# Side-chain swaps in a nanobody against dihydrofolate reductase

The nanobody covers a surface of loops and helices on dihydrofolate reductase from Bacilli, an enzyme of folate metabolism. All structures and binding outcomes described here are computed predictions, not measurements.

Target sequence: MISFIWAMDEKGVMGKENGLPWRLPADLKFFKETTMGHPIVMGRRTYESIGKPLPGRENIIITRDQNYEAAGCTVVHSVEELVERAKREEELFITGGAEIFKQMLPYADRLYVTLICHSFEGDTFFPDGIEWGEWQLISEKQGERNEKNPYEYYFRIYDRK

Starting nanobody: QVKLEESGGGSVQAGGSLRLSCAASGHTSNNVYIGWFRQVPGKEREGVARIYISSGSTWYADSVRDRFTISQDNAKNTVYLQMNSLKLEDTAIYYCTLKQNYAIGVEEPIEVWGQGTQVTVSS

Predicted starting complex, target first:
């Protein structure tokens, strides 16, 4: 099963300068808890901005660079390798960036999206191409708003119809 | 174990120039900002300039724009602040800082401050 997990604002902004344009620890906790014990897939630039493998999960990096190596990570070079790998996994998470989401969208079974009800300055956007009529909302939970999490935000899960 | 080594401070007459240096070691990510804050005794620290190491993108406070230039030498892991046309109001303690961007997997972003370097501008 192939799942997407990401956060975005009202305009689809996901990032700015390889960072999050918001501070929202509850979303980082949700990401960690949801993906723990499952393979996570990211592009090279996303991995390099983190700088190390995330613990407790297989870190899969997809890149066209045949010579790319990253200690503690699995490197793959095609969408087909990910699709084949996903047949052996209960749940494989696509975590970004935007180009990887775009390439994997035809194969996605489940979407985990954190929607932040605010507009941020950003340079990275979730790609166009989701036909929302093909997706069923199966869960929505409003996140707790507090001093550390100062925005209105929702954890939404969608399954492909 | 991130360390910042500062140099280049001192005294200069108004209209003069100084160059501050900040050498960073012990970090493993280019997803950081390196820059300077300054503090006049009895006042709050204020941001002066910073550079995003990954892209080289820069920011300057309005009070120093067009007089100060921040730059990097990635081979030496060193950032420079060229301070030109110095004014009496630029007299302060200058602190090099390294701040890691908030991102997935970075629950506690690194923030490191140097010991501070005195810059004194006289008439």

Numbering is sequential along each chain and follows no antibody scheme. Every swap lies in one of the nanobody's binding loops, CDR1 to CDR3. Each mutant is made from and compared with the current lead, initially the starting design.

## S29→T and Y52→L

In CDR1, S29 grazes target E48 and S49; in CDR2, Y52 rests against target E17 and hydrogen-bonds to its backbone. The swaps are expected to improve binding, and both carry forward. T29 bonds to the E48 and S49 backbones and meets target G51, while L52 stays against E17. Binder T28, S54 and S57 gain hydrogen bonds to target G51, N18 and E17, respectively. Branched threonine may steady CDR1, and the smaller leucine may let CDR2 settle closer.

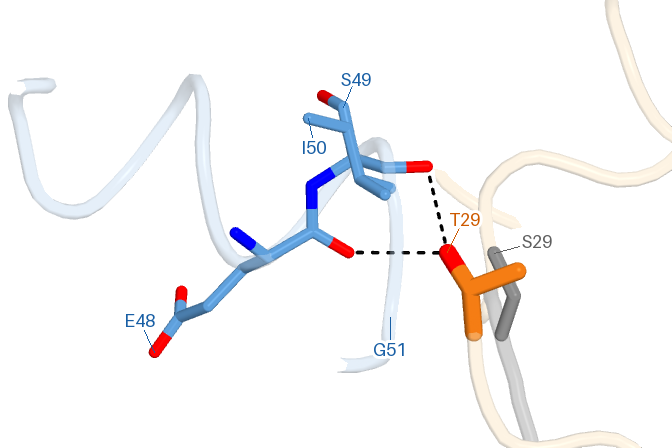
S29→T beside target E48 to G51, with the old side chain gray, the new one orange and target residues blue. These views use one predicted model apiece and draw its polar contacts as dashes; some don't hold up in repeat predictions, and the text doesn't count them.

## L52→Y and S57→A

Binder L52 lies against target E17, to which binder S57 hydrogen-bonds. This mutant is predicted to lose much affinity. Y52 regains its backbone bond, but A57 has no hydroxyl for E17, and binder S54 releases target N18. Tyrosine's bond seems a poor trade for those of the serines.

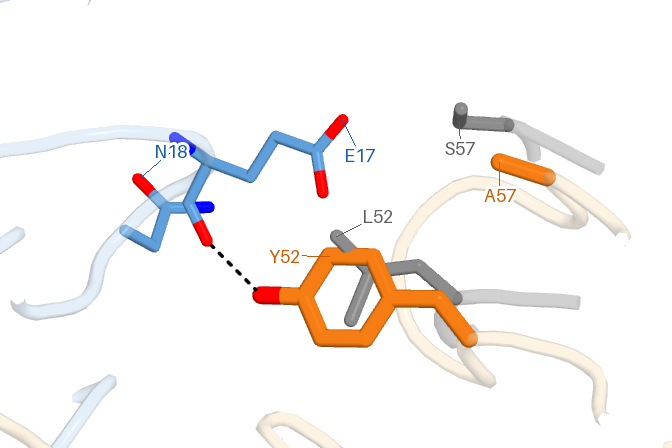
L52→Y and S57→A near target E17 and N18.

## L52→V and E107→D

L52 contacts target E17, while E107 in CDR3 forms a salt bridge with target K32. The mutant is modelled as a far weaker binder than the current lead. Both side chains shorten, but the complex cannot be placed reliably, so the cause is unclear.

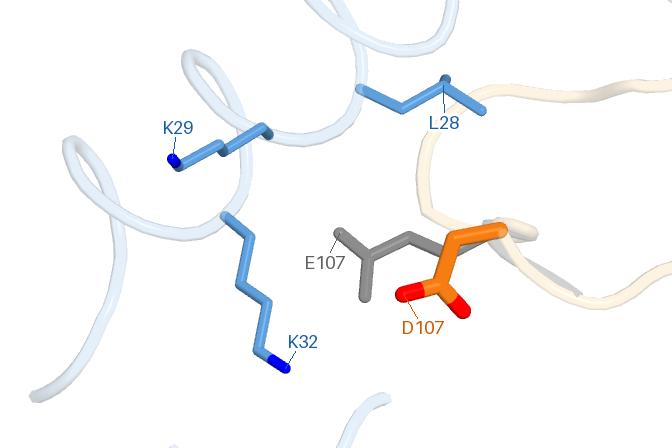
E107→D near target L28, K29 and K32.

## T28→N and Y33→V

In CDR1, T28 hydrogen-bonds to the target's G51 backbone and Y33 to its E17. The computed verdict is a loss in affinity. N28 only brushes G51, and V33 loses steady contact. Binder S57, V106 and E107 also lose interactions with target E17, I50 and K32, respectively, suggesting a wider shift.

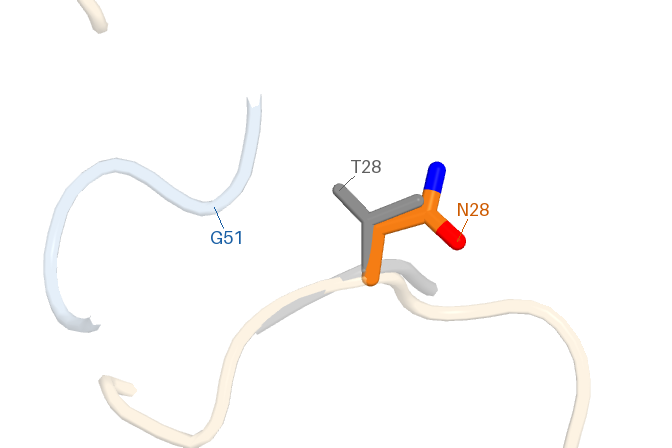
T28→N beside target G51.

## I104→R and G105→S

In CDR3, I104 sits against target F31, and G105 skims target L28, F31 and L54. Against the current lead, the mutant ranks about equally for predicted binding. R104 reaches deeper, forming a salt bridge with target D27 and a hydrogen bond with target T114; S105 meets target I50. Binder N31 and Y33 lose bonds to target S49 and E17. Those losses, or the cost of burying charge, may cancel the gains.

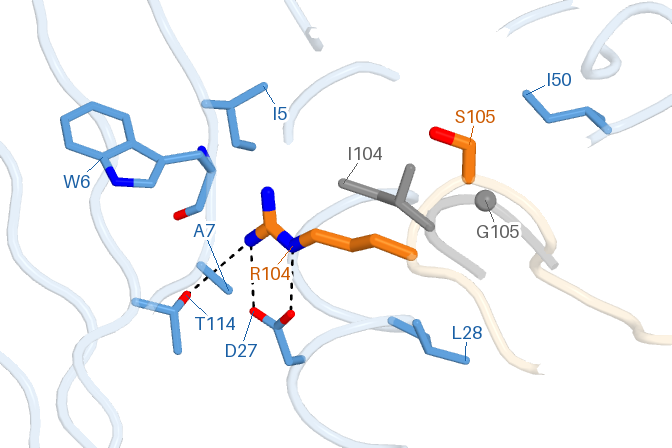
I104→R and G105→S among target W6, A7, D27, L28, I50 and T114.

## T28→H and G105→W

T28 bonds to the target's G51 backbone, while G105 makes only glancing contact. The pair appears detrimental to modelled binding. H28 lies against target G51 and K52 without that bond, and W105 nestles among target F31, T46, I50, L54 and T95. More contact is not always better: replacing flexible glycine with tryptophan may strain the loop.

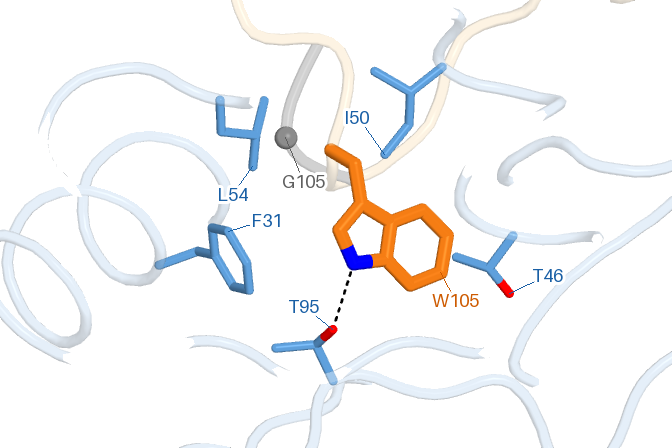
G105→W among target F31, T46, I50, L54 and T95.

## T29→S and L52→F

T29 bonds to the backbone of target E48 and S49, and L52 touches target E17. These swaps are expected to weaken binding. S29 loses those bonds despite keeping a hydroxyl, so threonine's methyl may help position it. F52 contacts target E17 and N18, but binder S57 releases E17, perhaps crowded by the ring.

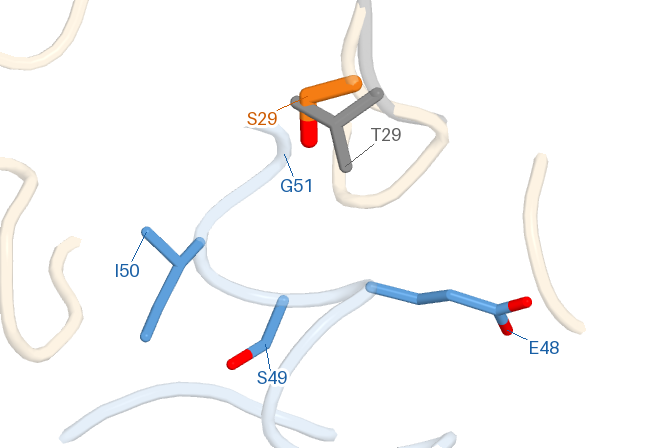
T29→S beside target E48 to G51.

## T28→D and I104→M

T28 bonds to target G51, and I104 leans on target F31. The mutant roughly keeps its predicted affinity. D28 only grazes target G51 and K52, while M104 retains F31 and reaches target T95. The longer nonpolar chain may offset the lost bond, or neither change may matter much.

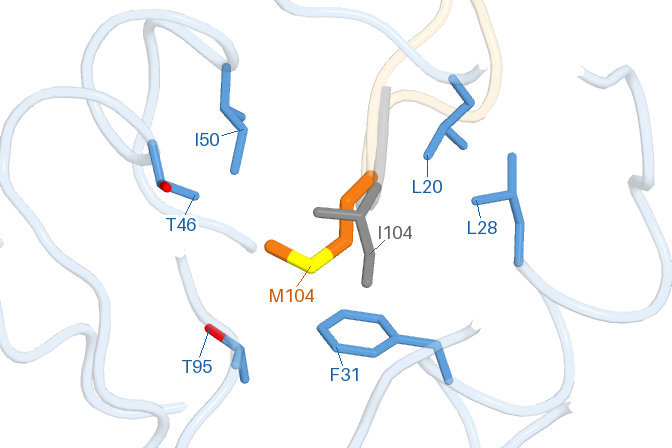
I104→M among target L20, L28, F31, T46, I50 and T95.

## Y33→F and L52→T

Both residues engage target E17, Y33 by hydrogen bonding and L52 by packing. The mutant is computed to be a much weaker binder. F33, lacking the hydroxyl, makes no lasting contact, T52 scarcely reaches E17, and binder N31 loses its bond to the target's S49 backbone. Loosening the hold on E17 from both loops is a plausible cause.

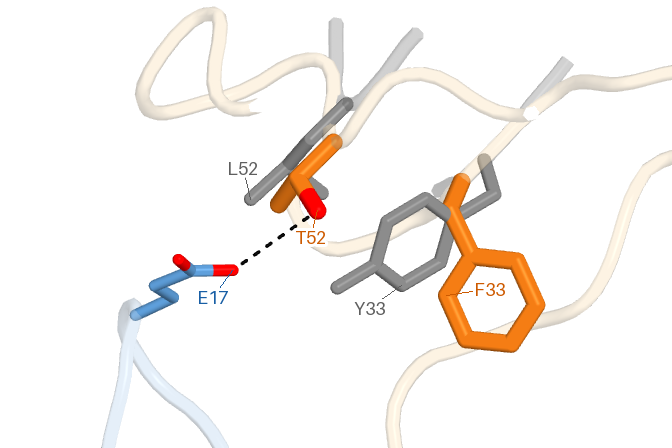
Y33→F and L52→T around target E17.

## N101→G and V106→I

In CDR3, N101 bonds to the target's E17 backbone and V106 touches its I50. The prediction is no real difference. G101 disengages, while the similarly nonpolar I106 stays on I50. Binder N31 trades its backbone bonds for a side-chain bond to target S49, and binder S55 and A103 pick up E17 and I50, possibly compensating.

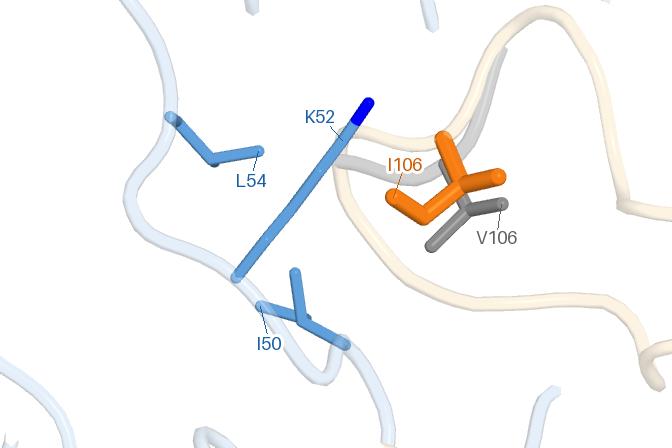
V106→I near target I50, K52 and L54.

## E107→D and P109→A

E107 lies along target K32 and pairs with its charge; P109, also in CDR3, brushes target R23. The mutant ranks below the current lead for predicted binding. D107 keeps the salt bridge without the packing, and A109 has no stable contact. Shorter reach or the loss of proline's rigidity could be responsible.

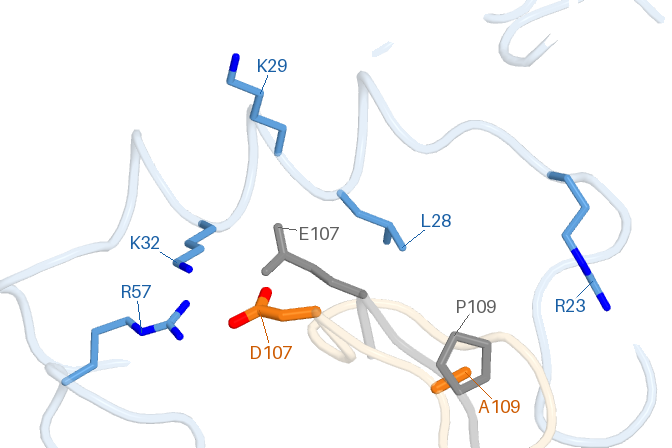
E107→D and P109→A near target R23, L28, K29 and K32.

## Y33→D and N101→D

Y33 bonds to the side chain of target E17, and N101 to its backbone. The pair appears strongly detrimental to predicted binding. No dependable arrangement of the complex emerges, though repulsion between the new carboxylates and E17 is plausible.

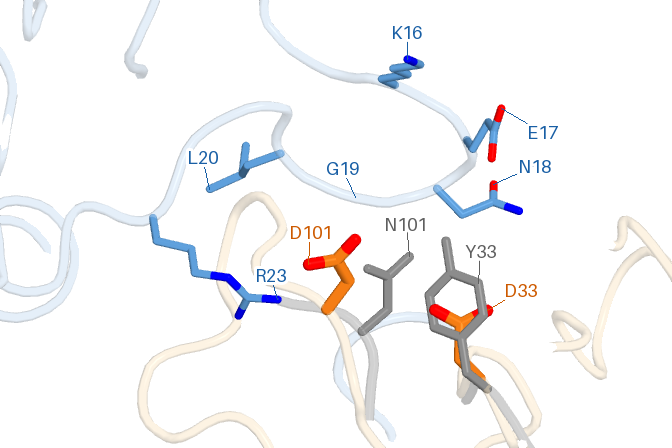
Y33→D and N101→D near target K16 to L20 and R23.

## S57→A and E107→D

S57 bonds to target E17, and E107 pairs with target K32. The swaps are expected to weaken binding. A57 disengages, and D107 merely skims target L28. Binder T28, T29 and V106 also lose interactions along target S49 to G51, so removing polar anchors may unsettle the wider interface.

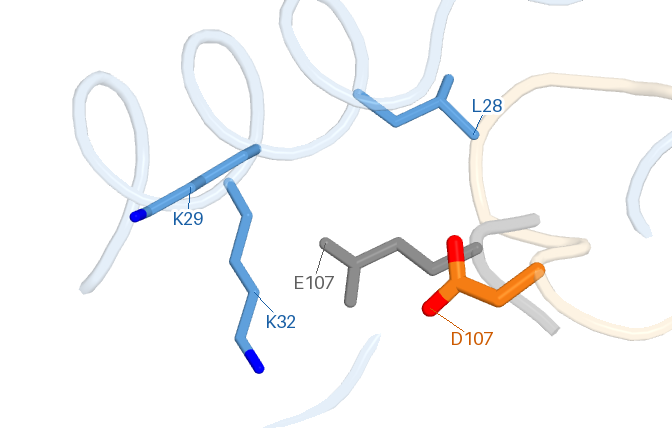
E107→D beside target L28, K29 and K32.

## Y33→V and E107→Q

Y33 offers its hydroxyl to target E17, and E107 its charge to target K32. This mutant suffers a large loss of predicted affinity. Both features disappear, along with the aromatic ring, but the structure is too uncertain to assign a cause.

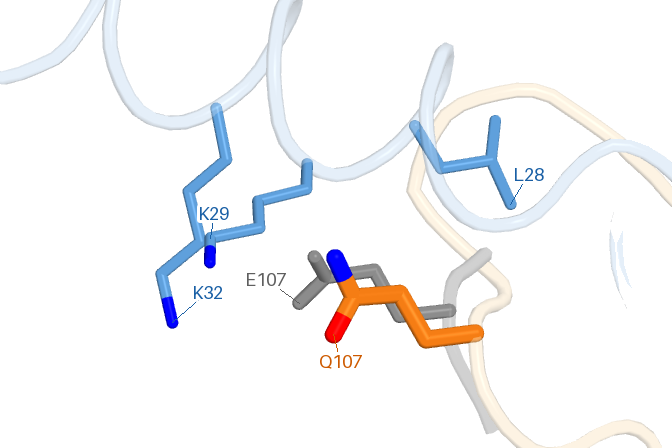
E107→Q beside target L28, K29 and K32.

## T29→S and V106→L

T29 bonds to target E48 and S49, while V106 rests on target I50. The mutant is a weaker binder in the prediction. L106 keeps I50, but S29 loses its backbone bonds and binder T28 releases target G51, again suggesting that threonine organizes CDR1.

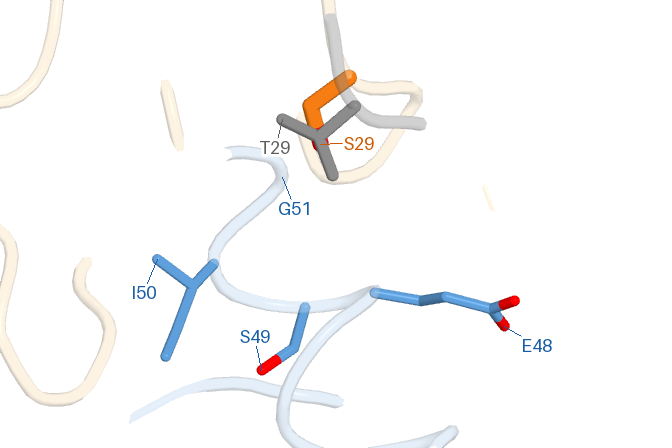
T29→S near target E48 to G51.

## N101→Y and E107→D

N101 bonds to the target's E17 backbone, and E107 bridges to its K32. The computed result is a loss in affinity. Y101 instead lies against target N18, D107 loses the bridge, and binder T28 and T29 lose their backbone bonds. The bulky ring and shorter acid may together displace the nanobody.

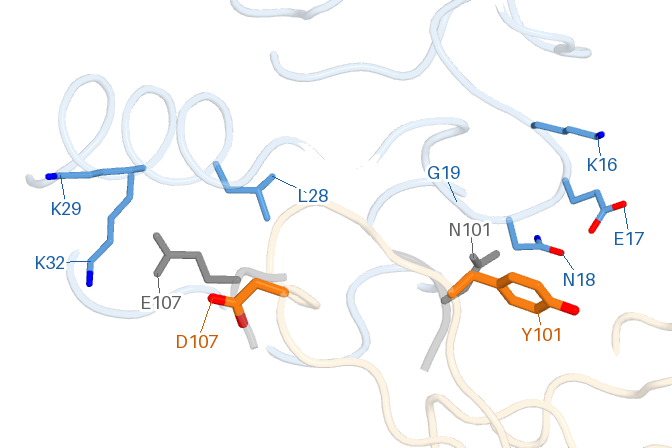
N101→Y and E107→D near target E17, N18, L28 and K32.

## S55→I and Y102→S

S55 in CDR2 has no consistent target contact. Y102 in CDR3 touches target L20, W22, R23 and L28, with a backbone-to-backbone bond to L20. The mutant ranks above the current lead for predicted binding, and both swaps are kept. I55 adds packing against target E17, while S102 still touches L20 and bonds to its backbone; binder Y33 loses its E17 bond. The ring at 102 seems dispensable here, and isoleucine may suit the nonpolar stem of E17.

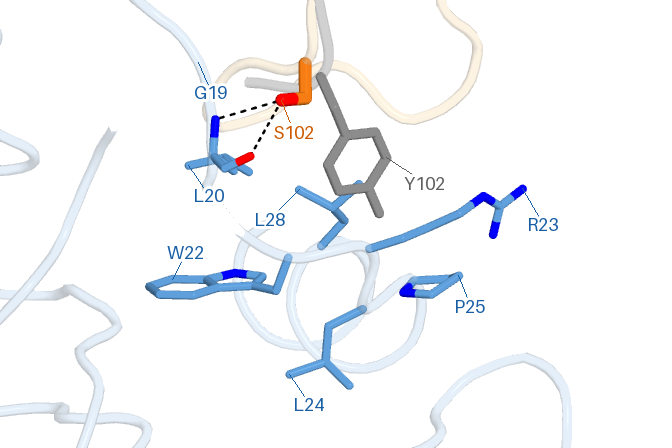
Y102→S near target L20, W22, R23 and L28.

## The final design

The best design carries S29→T, Y52→L, S55→I and Y102→S. Its predicted binding is far better than that of the start, and its modelled interface is moderately confident. The swaps arrived in pairs, so none earns individual credit.

Final sequence: QVKLEESGGGSVQAGGSLRLSCAASGHTTNNVYIGWFRQVPGKEREGVARILISIGSTWYADSVRDRFTISQDNAKNTVYLQMNSLKLEDTAIYYCTLKQNSAIGVEEPIEVWGQGTQVTVSS

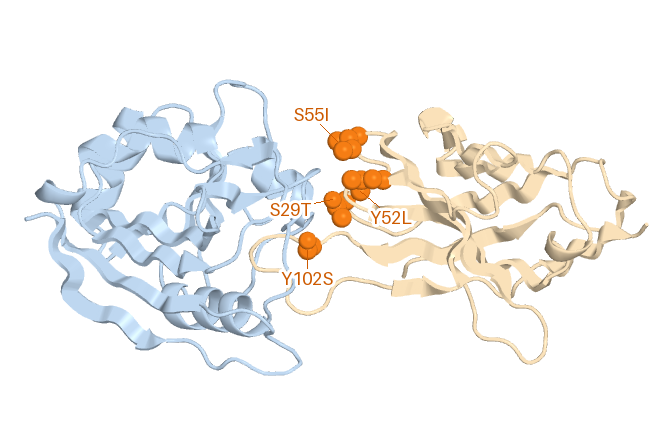
The final complex, with the target pale blue, the binder pale orange and side chains differing from the start as orange spheres.

## What the target wants from a binder

The predictions favor compact side chains around target E17 and N18: aliphatic L52 and I55 for packing, and polar S54 and S57 for hydrogen bonds. Exposed target backbone suits small polar binder residues, with T28 and T29 along target E48 to G51, N31 spanning target N18 and S49, N101 at target E17 and N18, and S102 at target L20. Nonpolar binder A103, I104 and V106 cover target I50 and F31, while binder E107 has the length and charge to meet target K32.

The predictions argue against serine at binder position 29, aromatic or shorter residues at 52, alanine at 57, replacing E107 and placing acids near target E17, although all were tested alongside other swaps. Binder Y33 is worth keeping: every mutant replacing it fares worse, even though its hydrogen bond is absent from the final design. Larger residues at binder 104 or 105 add contacts without a predicted gain in the pairs tried, so deeper burial is best avoided when it comes at the cost of the surrounding hydrogen bonds.